User: The target is a response regulatory domain-containing protein from Pandoraea, or possibly one domain of it: MKSCLSPKYQVYLVEDSALIRERLLTRLAALPLVHVIGFATSVREAIEGIDGHKPDAVILDLKLTDGTGLTVLKHLKEHLPGVLVIVLTNYAVPYIQDICMKGGAAFFLDKTAELGRLLEIVQTLSTQQKQ

The starting design is a 67-residue minibinder: MSAEELIELLRELAERIKSDKGLSRRKKRAGMDFFMDLAYEAMRDESVREEAERLLRELRAYWRRSQ

Predicted structure:
Amino acid sequence: MKSCLSPKYQVYLVEDSALIRERLLTRLAALPLVHVIGFATSVREAIEGIDGHKPDAVILDLKLTDGTGLTVLKHLKEHLPGVLVIVLTNYAVPYIQDICMKGGAAFFLDKTAELGRLLEIVQTLSTQQKQ
Amino acid sequence: MSAEELIELLRELAERIKSDKGLSRRKKRAGMDFFMDLAYEAMRDESVREEAERLLRELRAYWRRSQ
């Protein structure tokens, strides 16, 4: 029984915009207890990658190249309920937030206004996940 | 769901979004775009259609309850 000795909080990123993805990677890499273990730009790629990596958390965009992140959210609730989901989206309206929160999202954040809060949440989660 | 049912749901959601005084023009556009993309995805992919139909109907019921 050999445990995986990863001291860092493992985050998977689902974002189809290369510009936004690079900004998120740069900001997350500055967090000392956080490791971004992969990323996806599509629903299919996200489901496969998350199933394979089993991250501690997923940062999930709702608009993807082959569908919506709601499909990813449903998959995670049904098959990997231990994975914490943070929705980060340009579609931060109350109606969509309610759907996501009922769907199992732990956080729902506006991509244009709440990047700082995203980083605070991830940093807090990473320090609570120490060793 | 039939194409006619999806179009009817889209029109109802569009009218609800347009009349929502609590939303900025930007957020109205974002909400409309999201539901249009979701409806189009549901029409193209059967596995997505069932989830999209449930979510659209849930939102429709929410708006009817909330006035």

How does it sit on the target?

Expert: Mainly through its second and third helices. Binder Phe34 lies against the target's Leu62, Tyr91 and Ile96, while binder Ile17, Leu23, Leu59, Tyr62 and Trp63 gather around target Tyr95. Binder Arg26 hydrogen-bonds to target Thr112, and binder Lys27 pairs with target Asp110. Every structure and binding effect described here is a computational prediction, not a measurement.

User: Gain, loss or no change from glycine in place of the binder's Ala30 and glutamate in place of its Asp33?

Expert: A predicted gain, so this variant becomes the parent sequence. Glycine gives up most of alanine's contact with target Tyr91, which residue 33 only grazes before and after. The binder shifts: its Met1 meets target Leu70 and Thr71, and target Lys74 trades a nearby positive charge, binder Arg54, for a salt bridge with binder Glu5. That may help, but neither substitution can be credited alone.

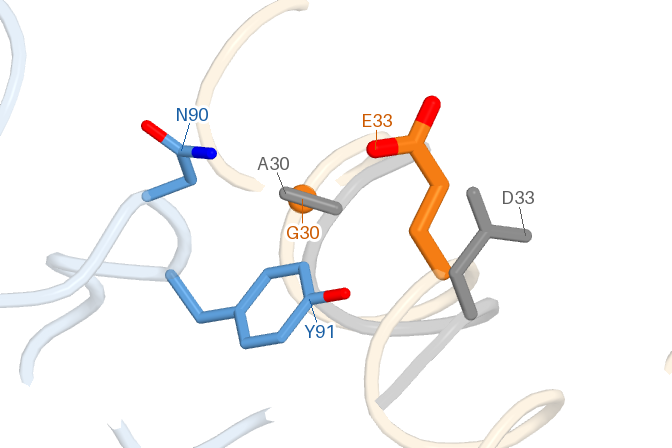
Glycine in place of Ala30 and glutamate in place of Asp33 near target Asn90 and Tyr91, with old side chains gray, new ones orange and target residues blue. Each close-up shows one of several predicted models, with close polar atoms joined by dashes; the text goes by what most predictions agree on, which may be fewer bonds.

User: What's the effect on binding of glutamine in place of Met1 and lysine in place of Glu5?

Expert: Strongly negative, by prediction, and the parent sequence stays. No reliable placement emerges. Losing methionine's packing and bringing a positive charge toward target Lys74 could both contribute.

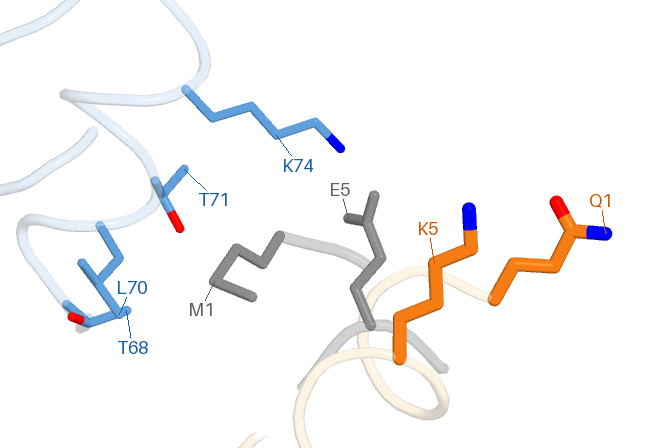
Glutamine in place of Met1 and lysine in place of Glu5, laid onto the earlier pose near target Leu70, Thr71 and Lys74.

User: Weaker or stronger: the binder with leucine in place of Glu33 and asparagine in place of Asp37?

Expert: Much weaker, as modelled, so neither is kept. Binder Glu33 skims target Tyr91 and binder Asp37 rests on target Lys63 in the parent, but the variant has no dependable pose. Removing two negative charges near that lysine may be costly.

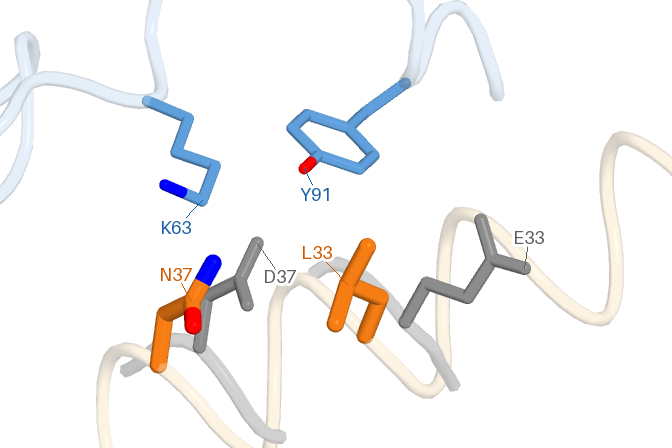
Leucine in place of Glu33 and asparagine in place of Asp37, with target Lys63 and Tyr91.

User: Would glutamine in place of Lys27 make a stronger or a weaker candidate?

Expert: Weaker, the prediction suggests, and the parent stands. The lysine hydrogen-bonds to the backbone of target Ala92 and lies against target Val93. With glutamine, this binder cannot be placed with confidence, so there are no new contacts to explain the decline.

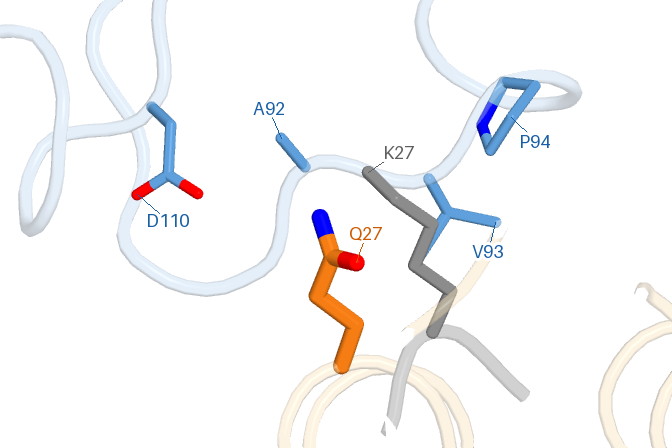
Glutamine in place of Lys27, with target Ala92, Val93, Pro94 and Asp110.

User: Should I expect alanine in place of Gly30 and arginine in place of Asp37 to boost binding?

Expert: No, expect a decline; both are dropped. Alanine regains contact with target Tyr91, and arginine hydrogen-bonds to that tyrosine and the backbone of target Leu64. However, it puts a positive charge beside target Lys63, and binder Met1 and Glu5 lose their contacts. Those costs may outweigh the added bonds.

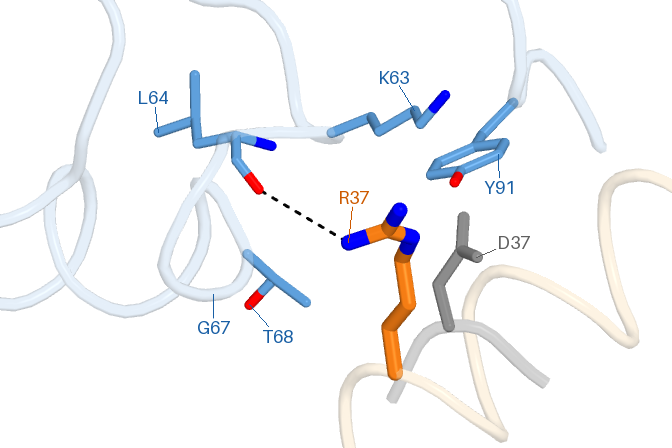
Arginine in place of Asp37, with target Lys63, Leu64 and Tyr91.

User: Gain, loss or no change from alanine in place of Leu59?

Expert: A computed gain, giving a new parent sequence. The leucine has no consistent target contact, whereas alanine sits against target Tyr95 and hydrogen-bonds to it through the binder backbone. The smaller side chain probably lets the ring approach the third helix. The pose shifts, releasing the contacts of binder Met1 and Glu5 while bringing binder Tyr62 onto target Tyr95, and binder Leu23 and Trp63 onto target Val93.

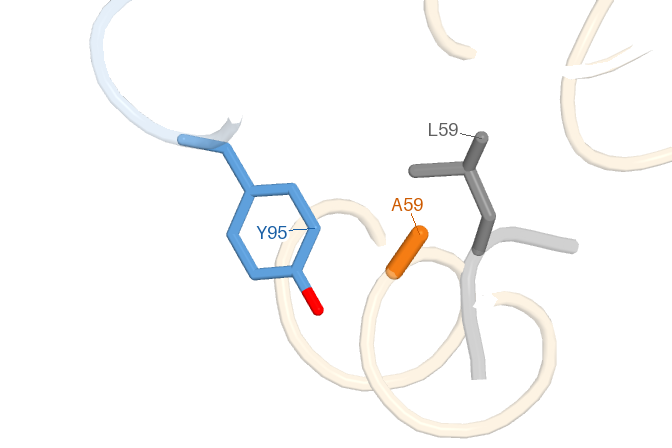
Alanine in place of Leu59 beside target Tyr95, with the old binder laid onto the new pose.

User: What's the effect of proline in place of Gly30 and leucine in place of Phe34?

Expert: Sharply negative for predicted binding, so the parent is unchanged. Proline contacts target Tyr91 but may distort the binder's second helix. Leucine keeps phenylalanine's target partners Leu62, Tyr91 and Ile96, trades target Leu70 for Thr68, and may fill this hydrophobic patch less fully. Binder Arg26 also loses its salt bridge to target Asp110.

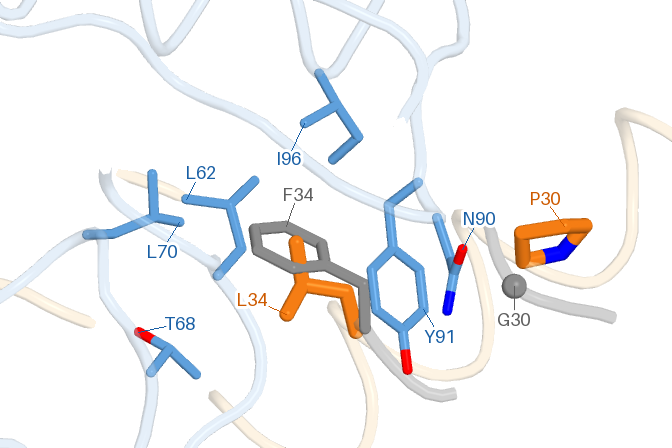
Proline in place of Gly30 and leucine in place of Phe34, with target Leu62, Leu70, Tyr91 and Ile96.

User: Weaker or stronger with methionine in place of Arg26 and glutamine in place of Glu58?

Expert: Far weaker in the prediction; neither carries forward. Arginine forms a salt bridge with target Asp110 and a hydrogen bond with target Thr112, while uncharged methionine finds no lasting partner. Binder residue 58 only brushes target Tyr95 either way, making the arginine's loss the likelier cause, though it isn't tested alone.

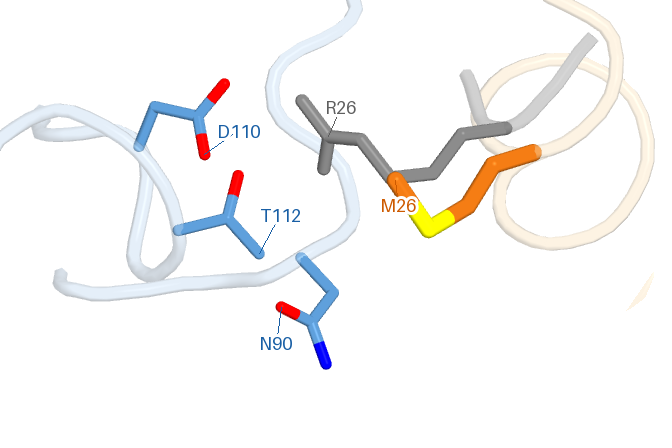
Methionine in place of Arg26, with target Asn90, Asp110 and Thr112.

User: Would leucine in place of Glu53 and glutamine in place of Leu55 make a stronger or a weaker candidate?

Expert: Stronger, it seems from the modelling, and both join the parent sequence. The contacts don't explain why: binder residue 53 has no regular target partner in either form, and glutamine lies against target Ile99 as the leucine does.

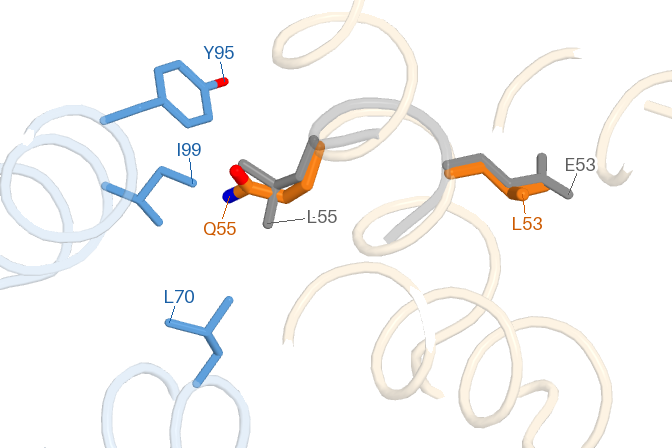
Leucine in place of Glu53 and glutamine in place of Leu55, with target Leu70, Tyr95 and Ile99.

User: Should I expect a boost from asparagine in place of Arg26 and tyrosine in place of Phe34?

Expert: No, expect a steep decline, leaving the parent in place. No trustworthy pose is found. Asparagine lacks arginine's reach and charge for target Asp110, and tyrosine would add a hydroxyl to the largely nonpolar patch around target Leu62, Leu70 and Ile96. Either could be responsible.

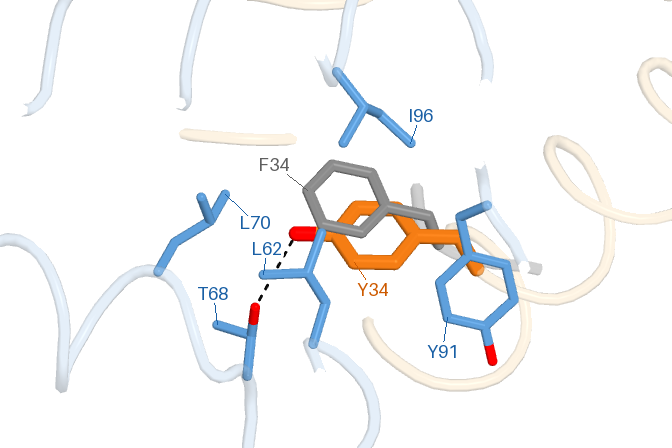
Tyrosine in place of Phe34, with target Leu62, Leu70, Tyr91 and Ile96.

User: Gain, loss or no change from leucine in place of Glu51?

Expert: A predicted loss, so glutamate stays. Leucine reaches target Lys74, whereas glutamate has no persistent contact. Perhaps a negative charge suits that lysine's surroundings better than a greasy side chain does.

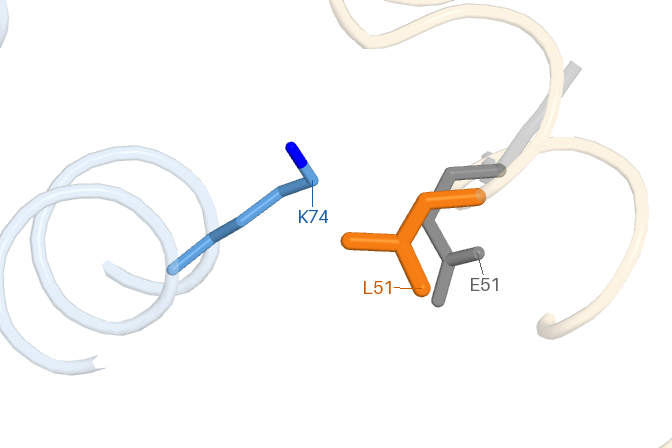
Leucine in place of Glu51, with target Lys74.

User: What's the effect of tyrosine in place of Leu38 and methionine in place of Glu58?

Expert: Very negative, as computed, and both are set aside. Tyrosine keeps leucine's contact with target Thr68 and adds target Leu70, while residue 58 goes from grazing target Tyr95 to grazing target Lys102. Tyr95 gains binder Leu13, Ile17 and Asp20 as partners but loses its packing and hydrogen bond with binder Ala59, apparently a poor exchange.

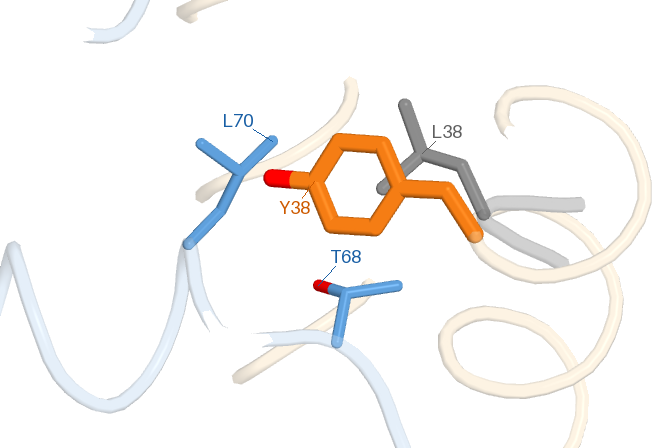
Tyrosine in place of Leu38, with target Thr68 and Leu70.

User: Weaker or stronger: the current parent with glutamine in place of Lys27?

Expert: Stronger, by prediction, and it is carried forward. In this parent, lysine only hydrogen-bonds to the backbone of target Ala92; glutamine keeps that bond and adds contact with target Val93. The same substitution is unfavorable in the earlier parent, so its value seems to depend on the intervening changes, perhaps the pose that comes with binder Ala59.

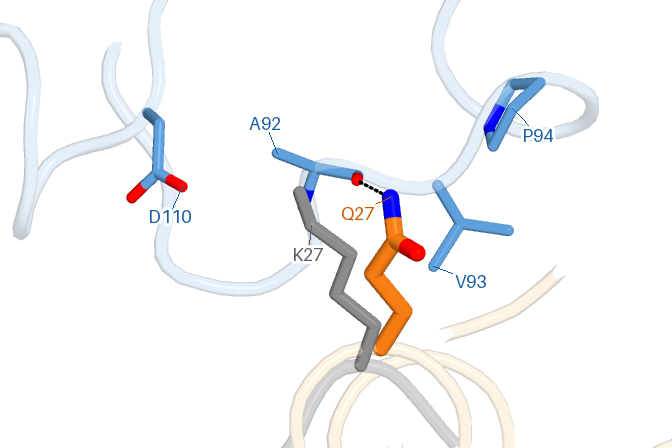
Glutamine in place of Lys27, with target Ala92, Val93, Pro94 and Asp110.

User: Would valine in place of Gln55 and phenylalanine in place of Ala59 make a stronger or a weaker candidate?

Expert: Much weaker, the modelling suggests, so the parent holds. Valine reaches target Leu70, where glutamine only skims target Tyr95 and Ile99. Phenylalanine touches all three and target Ile96, but alanine's backbone bond to Tyr95 is gone. The binder moves, and its Glu41 loses hydrogen bonds to target Thr68 and Thr71. The added bulk plausibly pries those polar contacts apart.

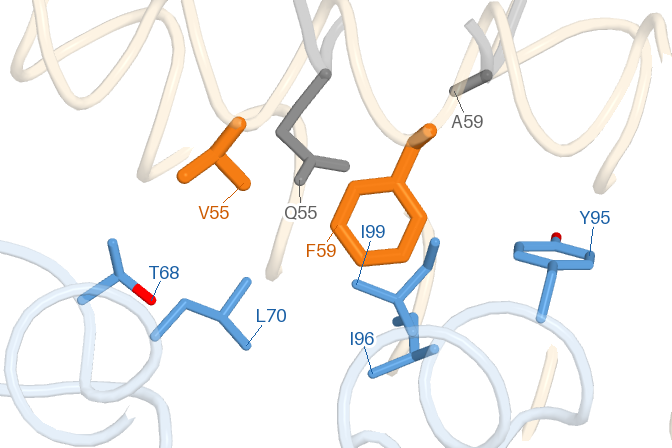
Valine in place of Gln55 and phenylalanine in place of Ala59, with target Leu70, Tyr95, Ile96 and Ile99.

User: Should I expect tyrosine in place of Leu23 and histidine in place of Tyr62 to boost binding?

Expert: No, expect a large decline; neither is retained. Tyrosine keeps leucine's contact with target Val93, adds target Pro94 and hydrogen-bonds to the backbone of target Tyr95. Histidine rests on Tyr95 as its predecessor does. These contacts leave the decline unexplained.

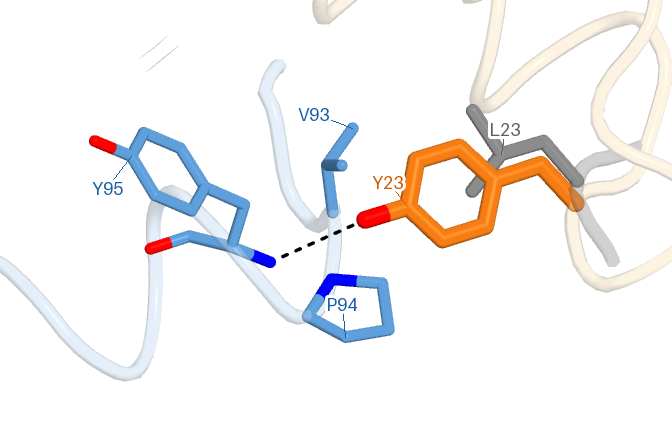
Tyrosine in place of Leu23, with target Val93, Pro94 and Tyr95.

User: Gain, loss or no change from leucine in place of Asp37?

Expert: A predicted gain, and leucine enters the parent sequence. Aspartate's salt bridge with target Lys63 and hydrogen bond with target Tyr91 give way to packing against target Lys63 and Thr68, and binder Phe34 now reaches target Ile99. Exposed salt bridges compete with water, so nonpolar contact along the lysine's carbon chain may be worth more here.

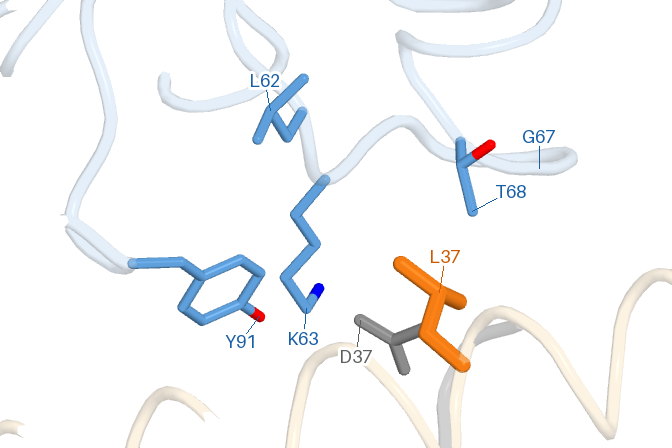
Leucine in place of Asp37, with target Lys63, Thr68 and Tyr91.

User: What's the effect of phenylalanine in place of Ala52 and arginine in place of Glu58?

Expert: Heavily negative in the prediction, so the parent remains. Phenylalanine meets target Leu70 where alanine has no stable contact, and residue 58 swaps a glancing contact with target Tyr95 for one with target Lys102. Binder Phe34, Phe35 and Leu37 lose target Ile99, Tyr95 and Thr68, respectively. The new ring may disturb the second helix's fit, though losing Glu58 could also matter.

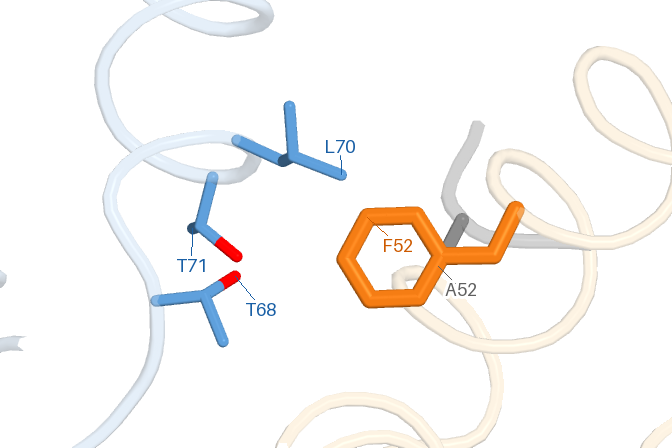
Phenylalanine in place of Ala52 near target Thr68, Leu70 and Thr71, with the old binder laid onto the new pose.

User: Which design comes out best overall?

Expert: The one carrying Gln27, Gly30, Glu33, Leu37, Leu53, Gln55 and Ala59. Its interface is confidently modelled, and it is predicted to bind far better than the starting design: MSAEELIELLRELAERIKSDKGLSRRQKRGGMEFFMLLAYEAMRDESVREEALRQLREARAYWRRSQ

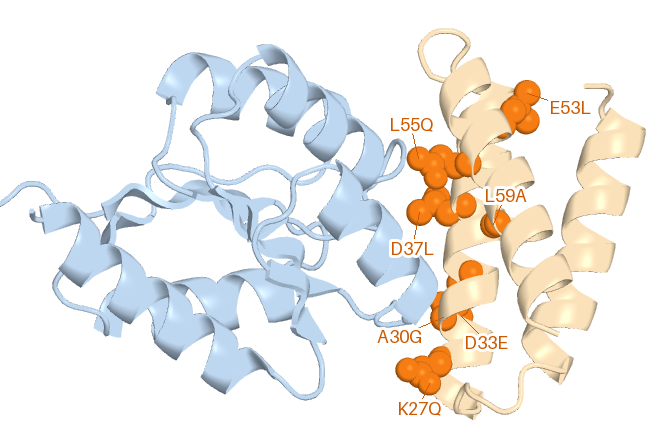
The whole final complex, with the target pale blue, the binder pale orange and side chains that differ from the start as orange spheres.

User: What does this target want from a binder?

Expert: The predictions favor a hydrophobic center on the second helix: binder Phe34 against target Leu62, Leu70, Tyr91, Ile96 and Ile99, with binder Leu37 and Leu38 over target Thr68. They also favor a small residue at binder position 59, whose backbone can bond to target Tyr95 while binder Phe35, Tyr62 and Trp63 surround the ring. Polar side chains hold the edges: binder Arg26 to target Asp110 and Thr112, binder Gln27, in this setting, to the backbone of target Ala92, and binder Glu41 to target Thr68 and Thr71.

They disfavor leucine at binder position 51. Less certainly, because these substitutions come in pairs, they disfavor replacing binder Arg26, Phe34 or Glu58, proline at 30, positive charge facing target Lys63 or Lys74, and aromatic bulk at binder positions 38, 52 or 59, where added contacts come with the loss of existing ones.